# Reading a nanobody interface with a Tenacibaculum S1 domain

The target, an S1 RNA-binding domain-containing protein from Tenacibaculum: MTNKRTIANWEKLKLEIQIGDILYGEVFKVEPYGVYVDINKDFYGIVLAPYIGKRNISLDEFPKLGEKLKVMVIHFSEFNGEFTYVSLSMKKDDIH

The starting binder, a 122-residue nanobody: QVQLVESGGGLVQAGGSLRLSCAASGLTSNIVLIGWFRQAPGKEREFVAAITSSGFTVYADSVKGRFTISRDNSKNTQYLQMNSLKPEDTAVYYCAAIRILARGPPSGEYYWGQGTQVTVSS

Structure prediction before any mutation:
């Protein structure tokens, strides 16, 4: 099994998808700060809580494990030349 | 080095209030404070409340309307105001931070403080 989450593959990903693209993905981890989304790429995305849509949202109102989401790419998150995640939005205004 | 220090716990009667504080040091741009968790004896640690850098808040259903999370960005400090306390709120309360990186599996590693005991008597 080969680790596909490399710097070279991150740069390739940024050629395959771009900010504003609409993707479909599946929630595989739910955290209080957001949900992790499998976007069928070598890297995962995260919908951070503010991009779920509701103010004062309870954790019970987050997307559930296994839920399929329509999302928009909003940012390629990086720190000191190190990639972190694909930032996604599921806000109605972003996905329409 | 990330360090989180909770304070403000104690013994209080049902219906009372407490204010918890979490002071953080050693945070970096990919390590974020996420809020508060609690753990009662014999139970799993559970989420209580979170606040983002933009001020967006998230609560467990069991505390919504009674607890309020806030922060002071100038001090790297988060607060949890707990009102209308019930005996079932009795637990050790922990503030938490997490490192987020896409390389490898998603991080499940939290940074925790030592915890502060909250005891609500009837």
């Amino acid at each position: 099994m080969t680790n596909k989450r490399t710097i070279a593959n991150w740069e390739k990903l940024k050629l395959e998808i771009q900010i504003g693209d609409i993707l479909y993905g599946e929630v595989f981890k739910v955290e209080p700060y957001g949900v992790y989304v499998d976007i069928n790429k070598d890297f995962y995305g995260i919908v951070l809580a503010p991009y779920i849509g509701k103010r004062n949202i309870s954790l019970d109102e987050f997307p559930k494990l296994g839920e399929k989401l329509k999302v928009m790419v909003i940012h390629f998150s990086e720190f000191n030349g190190e990639f972190t995640y694909v930032s996604l939005s599921m806000k109605k205004d972003d996905i329409h | 080095q990330v360090q989180l220090v909770e304070s403000g716990g104690g013994l209080v009667q049902a219906g009372g209030s407490l204010r918890l504080s979490c002071a953080a040091s050693g945070l970096t741009s990919n390590i974020v404070l996420i809020g508060w968790f609690r753990q009662a004896p014999g139970k799993e640690r559970e989420f209580v409340a979170a606040i983002t850098s933009s001020g967006f808040t998230v609560y467990a259903d069991s505390v919504k309307g009674r607890f309020t999370i806030s922060r002071d960005n100038s001090k790297n400090t988060q607060y949890l105001q707990m009102n209308s306390l019930k005996p079932e709120d009795t637990a050790v309360y922990y503030c938490a931070a997490i490192r987020i990186l896409a390389r490898g599996p998603p991080s499940g590693e939290y940074y925790w403080g030592q915890g502060t005991q909250v005891t609500v008597s009837s």

In the starting model, the binder's CDR2 lay along the target's Lys54 to Leu59 stretch, and its framework Phe47 touched target Pro32 and Leu59. CDR3 reached target Glu31 and Tyr33. Numbering is sequential along each chain and follows no antibody scheme.

All structures and binding effects here were computed, and none has been tested experimentally. Each variant made one swap in the binder and was compared with the incumbent, the best design up to that point.

## L101R in CDR3

The L101R variant ranked lower than the starting design. Leu101 had only grazed target Phe83, and with arginine the model could not settle on a reliable pose. A long, charged side chain may have been hard to accommodate near that aromatic ring.

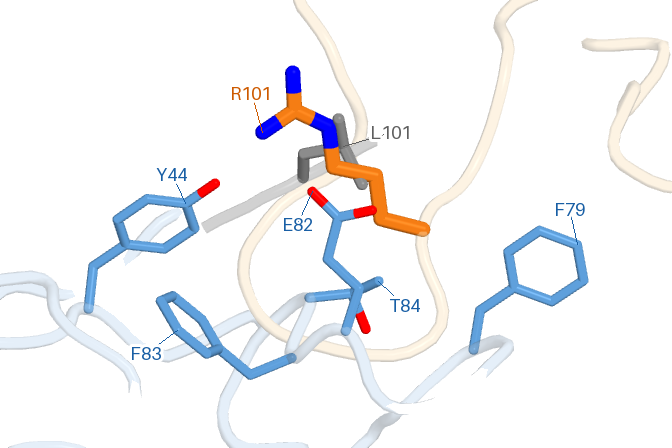
L101R laid onto the earlier pose near target Phe83 and Thr84, with the old side chain gray, the new one orange and target residues blue. Throughout, dashed lines are the polar contacts of just the one model drawn; the description keeps to bonds found in a majority of the models.

## S29G in CDR1

S29G left the ranking essentially unchanged and was not kept. Neither serine nor glycine held a steady contact with the target. Elsewhere, binder Val32 and Leu33 gained packing against target Tyr33, and binder Ile100 against target Ile46, without a net benefit.

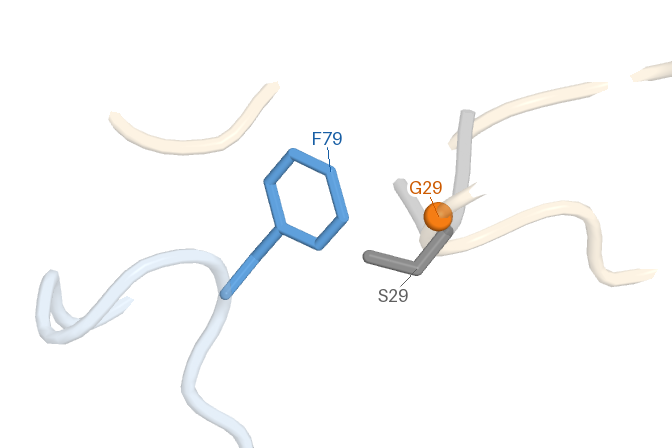
S29G shown with target Phe79.

## A102R in CDR3

The calculation disfavored A102R. Ala102 had no consistent target contact, and the arginine variant could not be placed with confidence. The contacts therefore offered no explanation for the decline.

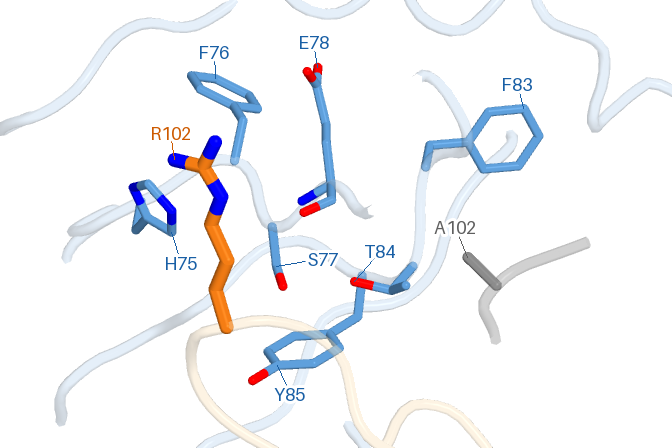
A102R laid onto the earlier pose, with target residues including Glu78, Phe83 and Tyr85.

## S29D in CDR1

S29D was inferior by the score. It replaced a serine that made no lasting contact, and the resulting pose was uncertain. Since glycine had been tolerated, the trouble probably came from aspartate's charge or shape rather than from losing the hydroxyl.

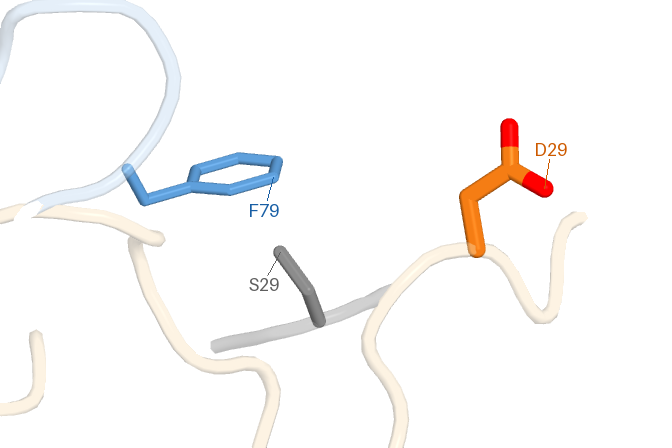
S29D laid onto the earlier pose beside target Phe79.

## P105T in CDR3

With P105T, the design ranked lower. Pro105 had no steady hold on the target, yet threonine left the complex without a dependable pose. Proline restricts the backbone, so its contribution may have been to shape the loop.

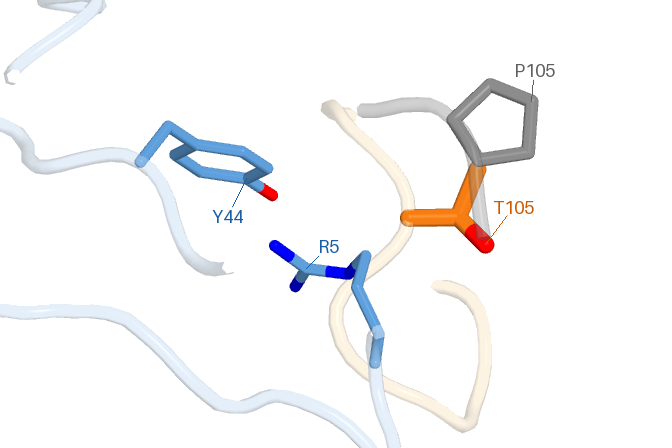
P105T shown with target Arg5 and Tyr44.

## P106I in CDR3

P106I was disfavored. Pro106 had just brushed target Tyr36, and the isoleucine variant yielded no trustworthy pose. Isoleucine is also nonpolar, but it lacks the ring that may have held this turn in place.

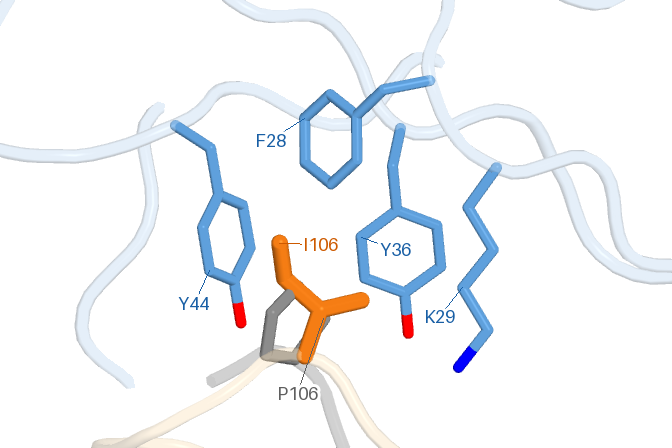
P106I shown with target Phe28, Lys29, Tyr36 and Tyr44.

## F56L in CDR2

The modelled interface improved with F56L, which became the incumbent. Phe56 had packed against target Ala49, Pro50, Lys54, Arg55 and Ile57, whereas leucine kept only Pro50 and Arg55. Meanwhile, binder Thr28 gained contact with target Phe79, and binder Val32 with target Tyr33 and Leu48.

A smaller side chain may have let the whole nanobody seat better, even though it touched less of the target itself.

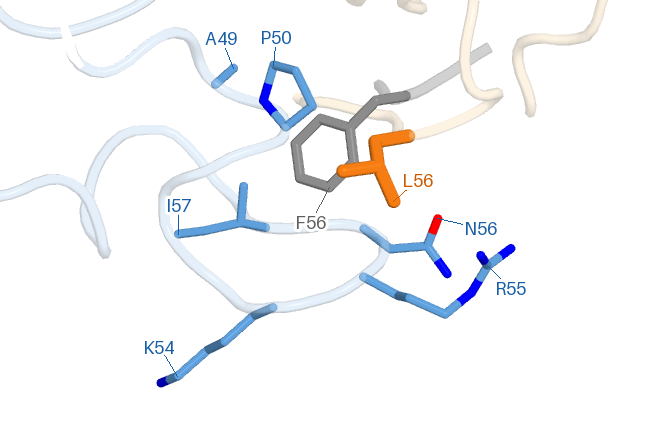
F56L shown with target Ala49, Pro50 and Lys54 through Ile57.

## L101T in CDR3

L101T ranked below the new incumbent. Leucine and threonine both barely reached target Thr84, but nearby binder Arg103 lost its packing and salt bridge with target Glu82, along with its backbone hydrogen bond to Phe83. With arginine also disfavored here, leucine seemed to matter indirectly, perhaps by supporting the loop's conformation.

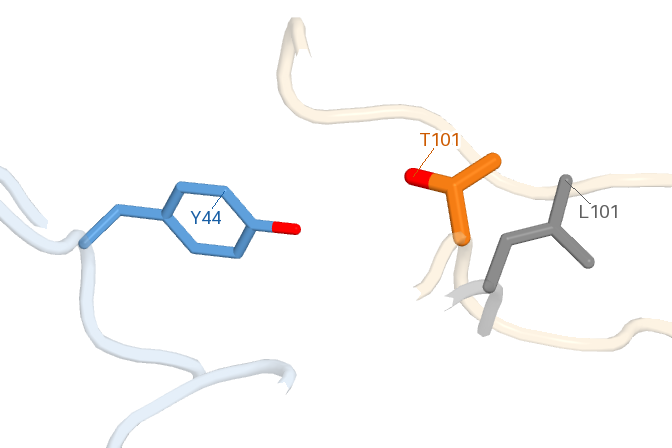
L101T shown with target Tyr44.

## P106Y in CDR3

Under P106Y, the modelled interface deteriorated. In the incumbent, Pro106 nestled against target Phe28, Tyr36 and Tyr44, and its backbone hydrogen-bonded to Lys29. Tyrosine packed against Phe28, Lys29 and Tyr36 but gave up Tyr44 and that bond.

Binder Ala102 gained contacts with target Arg5 and Phe83, while binder Arg103 lost its hold on target Glu82 and its backbone bond to Phe83. The swap appeared to rearrange the loop.

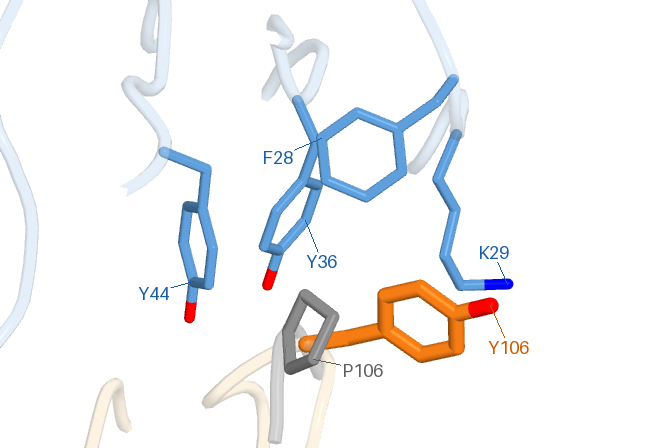
P106Y shown with target Phe28, Lys29, Tyr36 and Tyr44.

## N30L in CDR1

The score put N30L below the incumbent. Asparagine and leucine both rested on target Phe79, so the more hydrophobic side chain found no new partner. Binder Leu101 gained a backbone hydrogen bond to target Thr84, but binder Arg103 lost its packing and backbone bond with target Phe83. That distant loss may have contributed, though its cause was unclear.

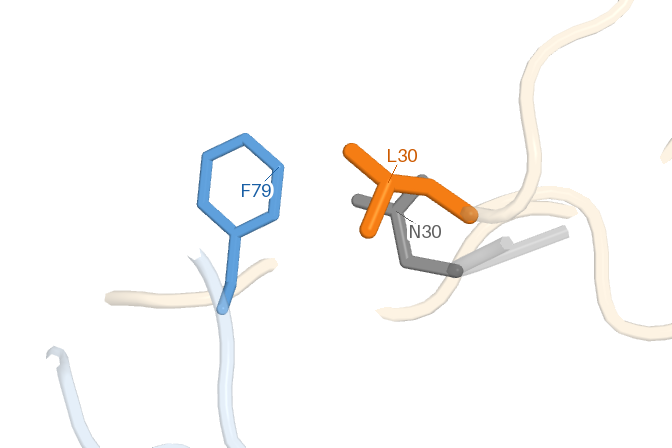
N30L shown with target Phe79.

## T52F in CDR2

T52F was far superior by the score and joined F56L in the incumbent. Threonine had touched only target Pro50, while phenylalanine also reached Tyr33 and Ala49. Binder Leu33 and framework Phe37 both gained packing against target Pro32.

The ring plausibly filled a nonpolar space that threonine had left open. The improvement came despite binder Thr57 losing its backbone bond to target Ile57, and binder Lys64 its contact with target Ser58.

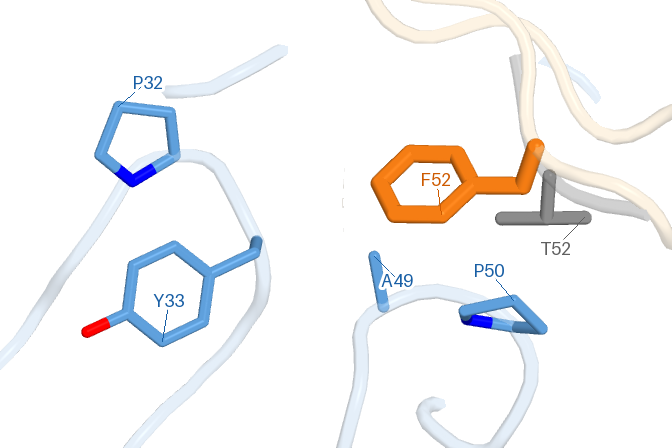
T52F shown with target Pro32, Tyr33, Ala49 and Pro50.

## V32L in CDR1

The calculation strongly disfavored V32L. Like valine, leucine packed against target Tyr33 and Leu48, but the surroundings changed. Binder Leu33 lost target Pro32, and hydrogen bonds disappeared between binder Lys64 and target Asn56 and between binder Pro105 and target Tyr44.

CDR2 gained backbone bonds to target Ile57 and packing against Leu59, which did not compensate. The extra carbon may have crowded an already snug site.

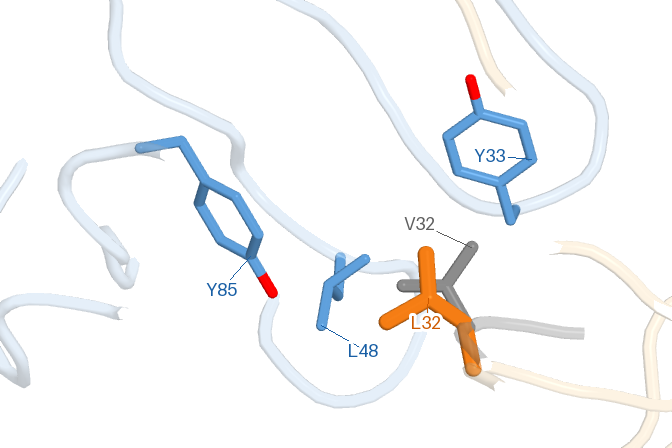
V32L shown with target Tyr33, Leu48 and Tyr85.

## P106W in CDR3

P106W ranked far lower. Tryptophan retained target Phe28 but lost proline's packing with Tyr36 and Tyr44 and the backbone bond to Lys29. Further losses included binder Thr28 against target Phe79 and binder Ala102 against target Glu82.

Isoleucine, tyrosine and tryptophan had all fared worse here, suggesting that this aromatic patch suited proline's compact shape and constrained backbone.

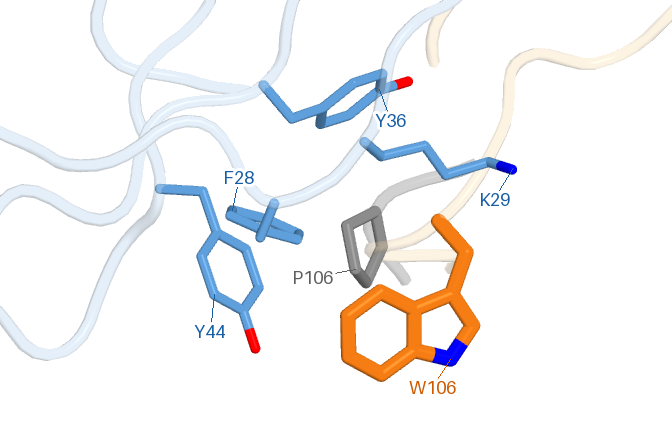
P106W shown with target Phe28, Lys29, Tyr36 and Tyr44.

## L56N in CDR2

L56N was favored and became the incumbent, with Phe52 retained. Leucine had been touching target Ala49, Pro50 and Arg55. Asparagine let go of Ala49, kept the rest and added a hydrogen bond to the Arg55 backbone.

Next door, binder Thr57 gained backbone bonds with target Arg55 and Ile57, and binder Val58 packed against target Leu59. Hydrogen bonds from binder Lys64 to target Asn56 and from binder Gly108 to target Tyr36 were lost. The progression from phenylalanine to leucine to asparagine suggested that this position benefited from less bulk, and then from a polar partner for the target's backbone.

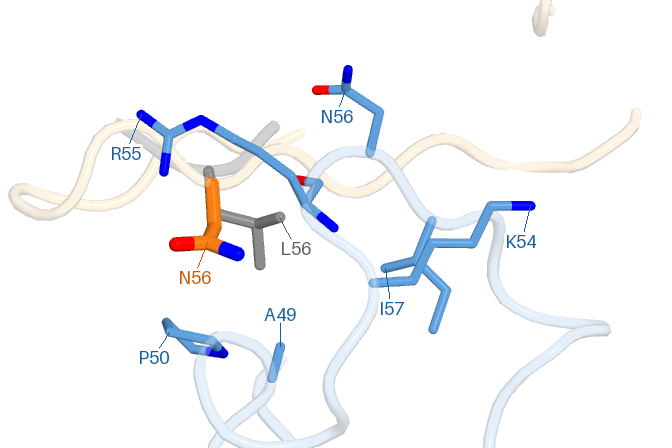
L56N shown with target Ala49, Pro50 and Lys54 through Ile57.

## I100Y in CDR3

The modelled interface deteriorated sharply with I100Y. Isoleucine had sat against target Tyr33, Ile46 and Tyr85. Tyrosine kept Tyr85 but traded the others for Phe79 and Thr84. In CDR1, binder Thr28 lost target Phe79 and binder Val32 lost target Leu48.

The ring was probably too large for isoleucine's niche, and its new position may have displaced CDR1.

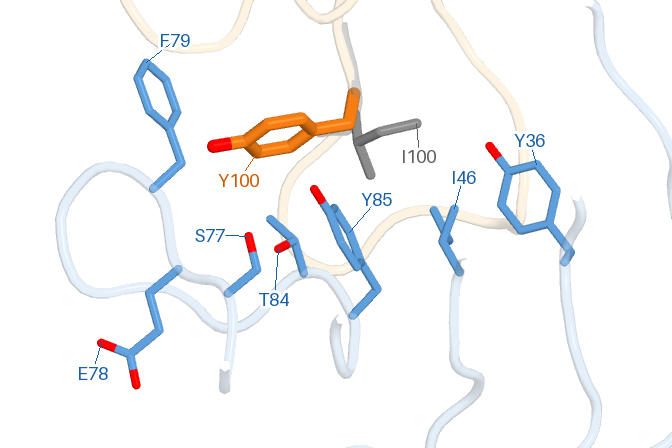
I100Y shown with target residues including Ile46, Phe79, Thr84 and Tyr85.

## G108L in CDR3

G108L was markedly inferior by the score. Glycine's backbone hydrogen bond to target Tyr33 gave way to leucine packing against the same residue. Binder Phe37, Ile100 and Arg103 lost their packing with target Pro32, Ile46 and Glu82, respectively, while binder Asp61 gained a hydrogen bond to the target's Asp60 backbone.

Having no side chain probably allowed the loop a close approach that leucine obstructed.

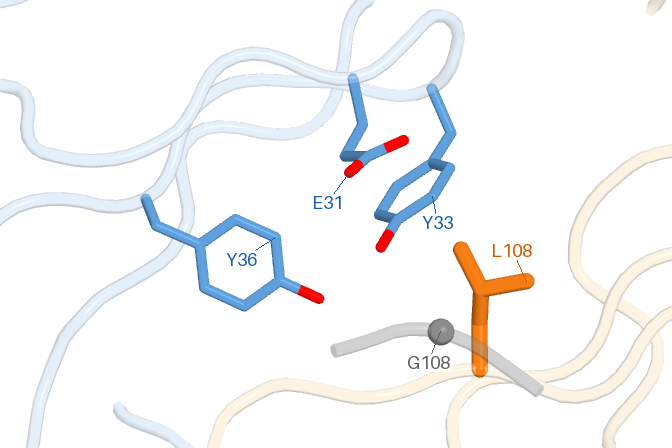
G108L shown with target Glu31, Tyr33 and Tyr36.

## V32I in CDR1

V32I ranked lower, though by less than V32L had. Isoleucine kept valine's contact with target Tyr33 but lost Leu48, and binder Leu33 again parted from target Pro32. Both larger side chains disturbed the same neighboring contact, which pointed to a size limit even when valine's branching was preserved.

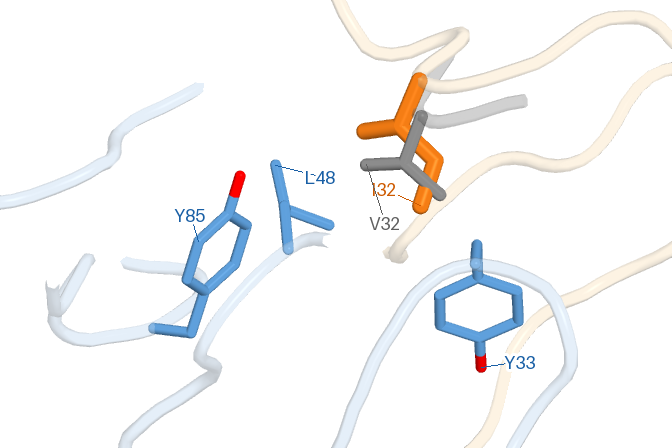
V32I shown with target Tyr33, Leu48 and Tyr85.

## The resulting design

The best design overall carried T52F and F56N, the latter reached by way of leucine. It ranked far higher than the start, and its predicted interface was confident.

Its sequence: QVQLVESGGGLVQAGGSLRLSCAASGLTSNIVLIGWFRQAPGKEREFVAAIFSSGNTVYADSVKGRFTISRDNSKNTQYLQMNSLKPEDTAVYYCAAIRILARGPPSGEYYWGQGTQVTVSS

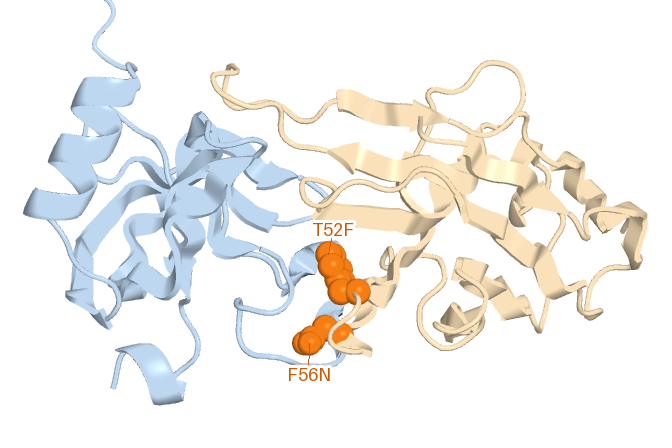
The final complex, with the target pale blue, the binder pale orange and the side chains that differ from the start as orange spheres.

## What this target wants from a binder

The predictions favor an aromatic side chain at binder position 52, covering target Ala49 and Pro50, and a small polar one at 56, bonding to the target's Arg55 backbone. These accompany backbone pairing of binder Thr57 and Tyr59 with target Arg55, Ile57 and Leu59. Framework Phe37 and Phe47 add nonpolar contact with target Pro32.

Around target Tyr33, the models prefer aliphatic side chains of closely matched size: valine at binder position 32, reaching target Leu48, and isoleucine at 100, reaching target Ile46 and Tyr85. In the rest of CDR3, they favor proline at 106 against target Phe28, Tyr36 and Tyr44, and glycine at 108. Binder Arg103 was never swapped, but its contacts with target Glu82 and Phe83 were eroded in several lower-ranking variants, so they appear worth protecting.

The calculations argue against added bulk at 32, 100, 106 and 108, against leucine at 30, and against the charges tried at 29, 101 and 102. They also discourage treating Leu101 and Pro105 as free positions simply because their side chains make little contact. The predicted gains came from matching size and polarity in CDR2 while leaving the CDR1 and CDR3 sequences intact.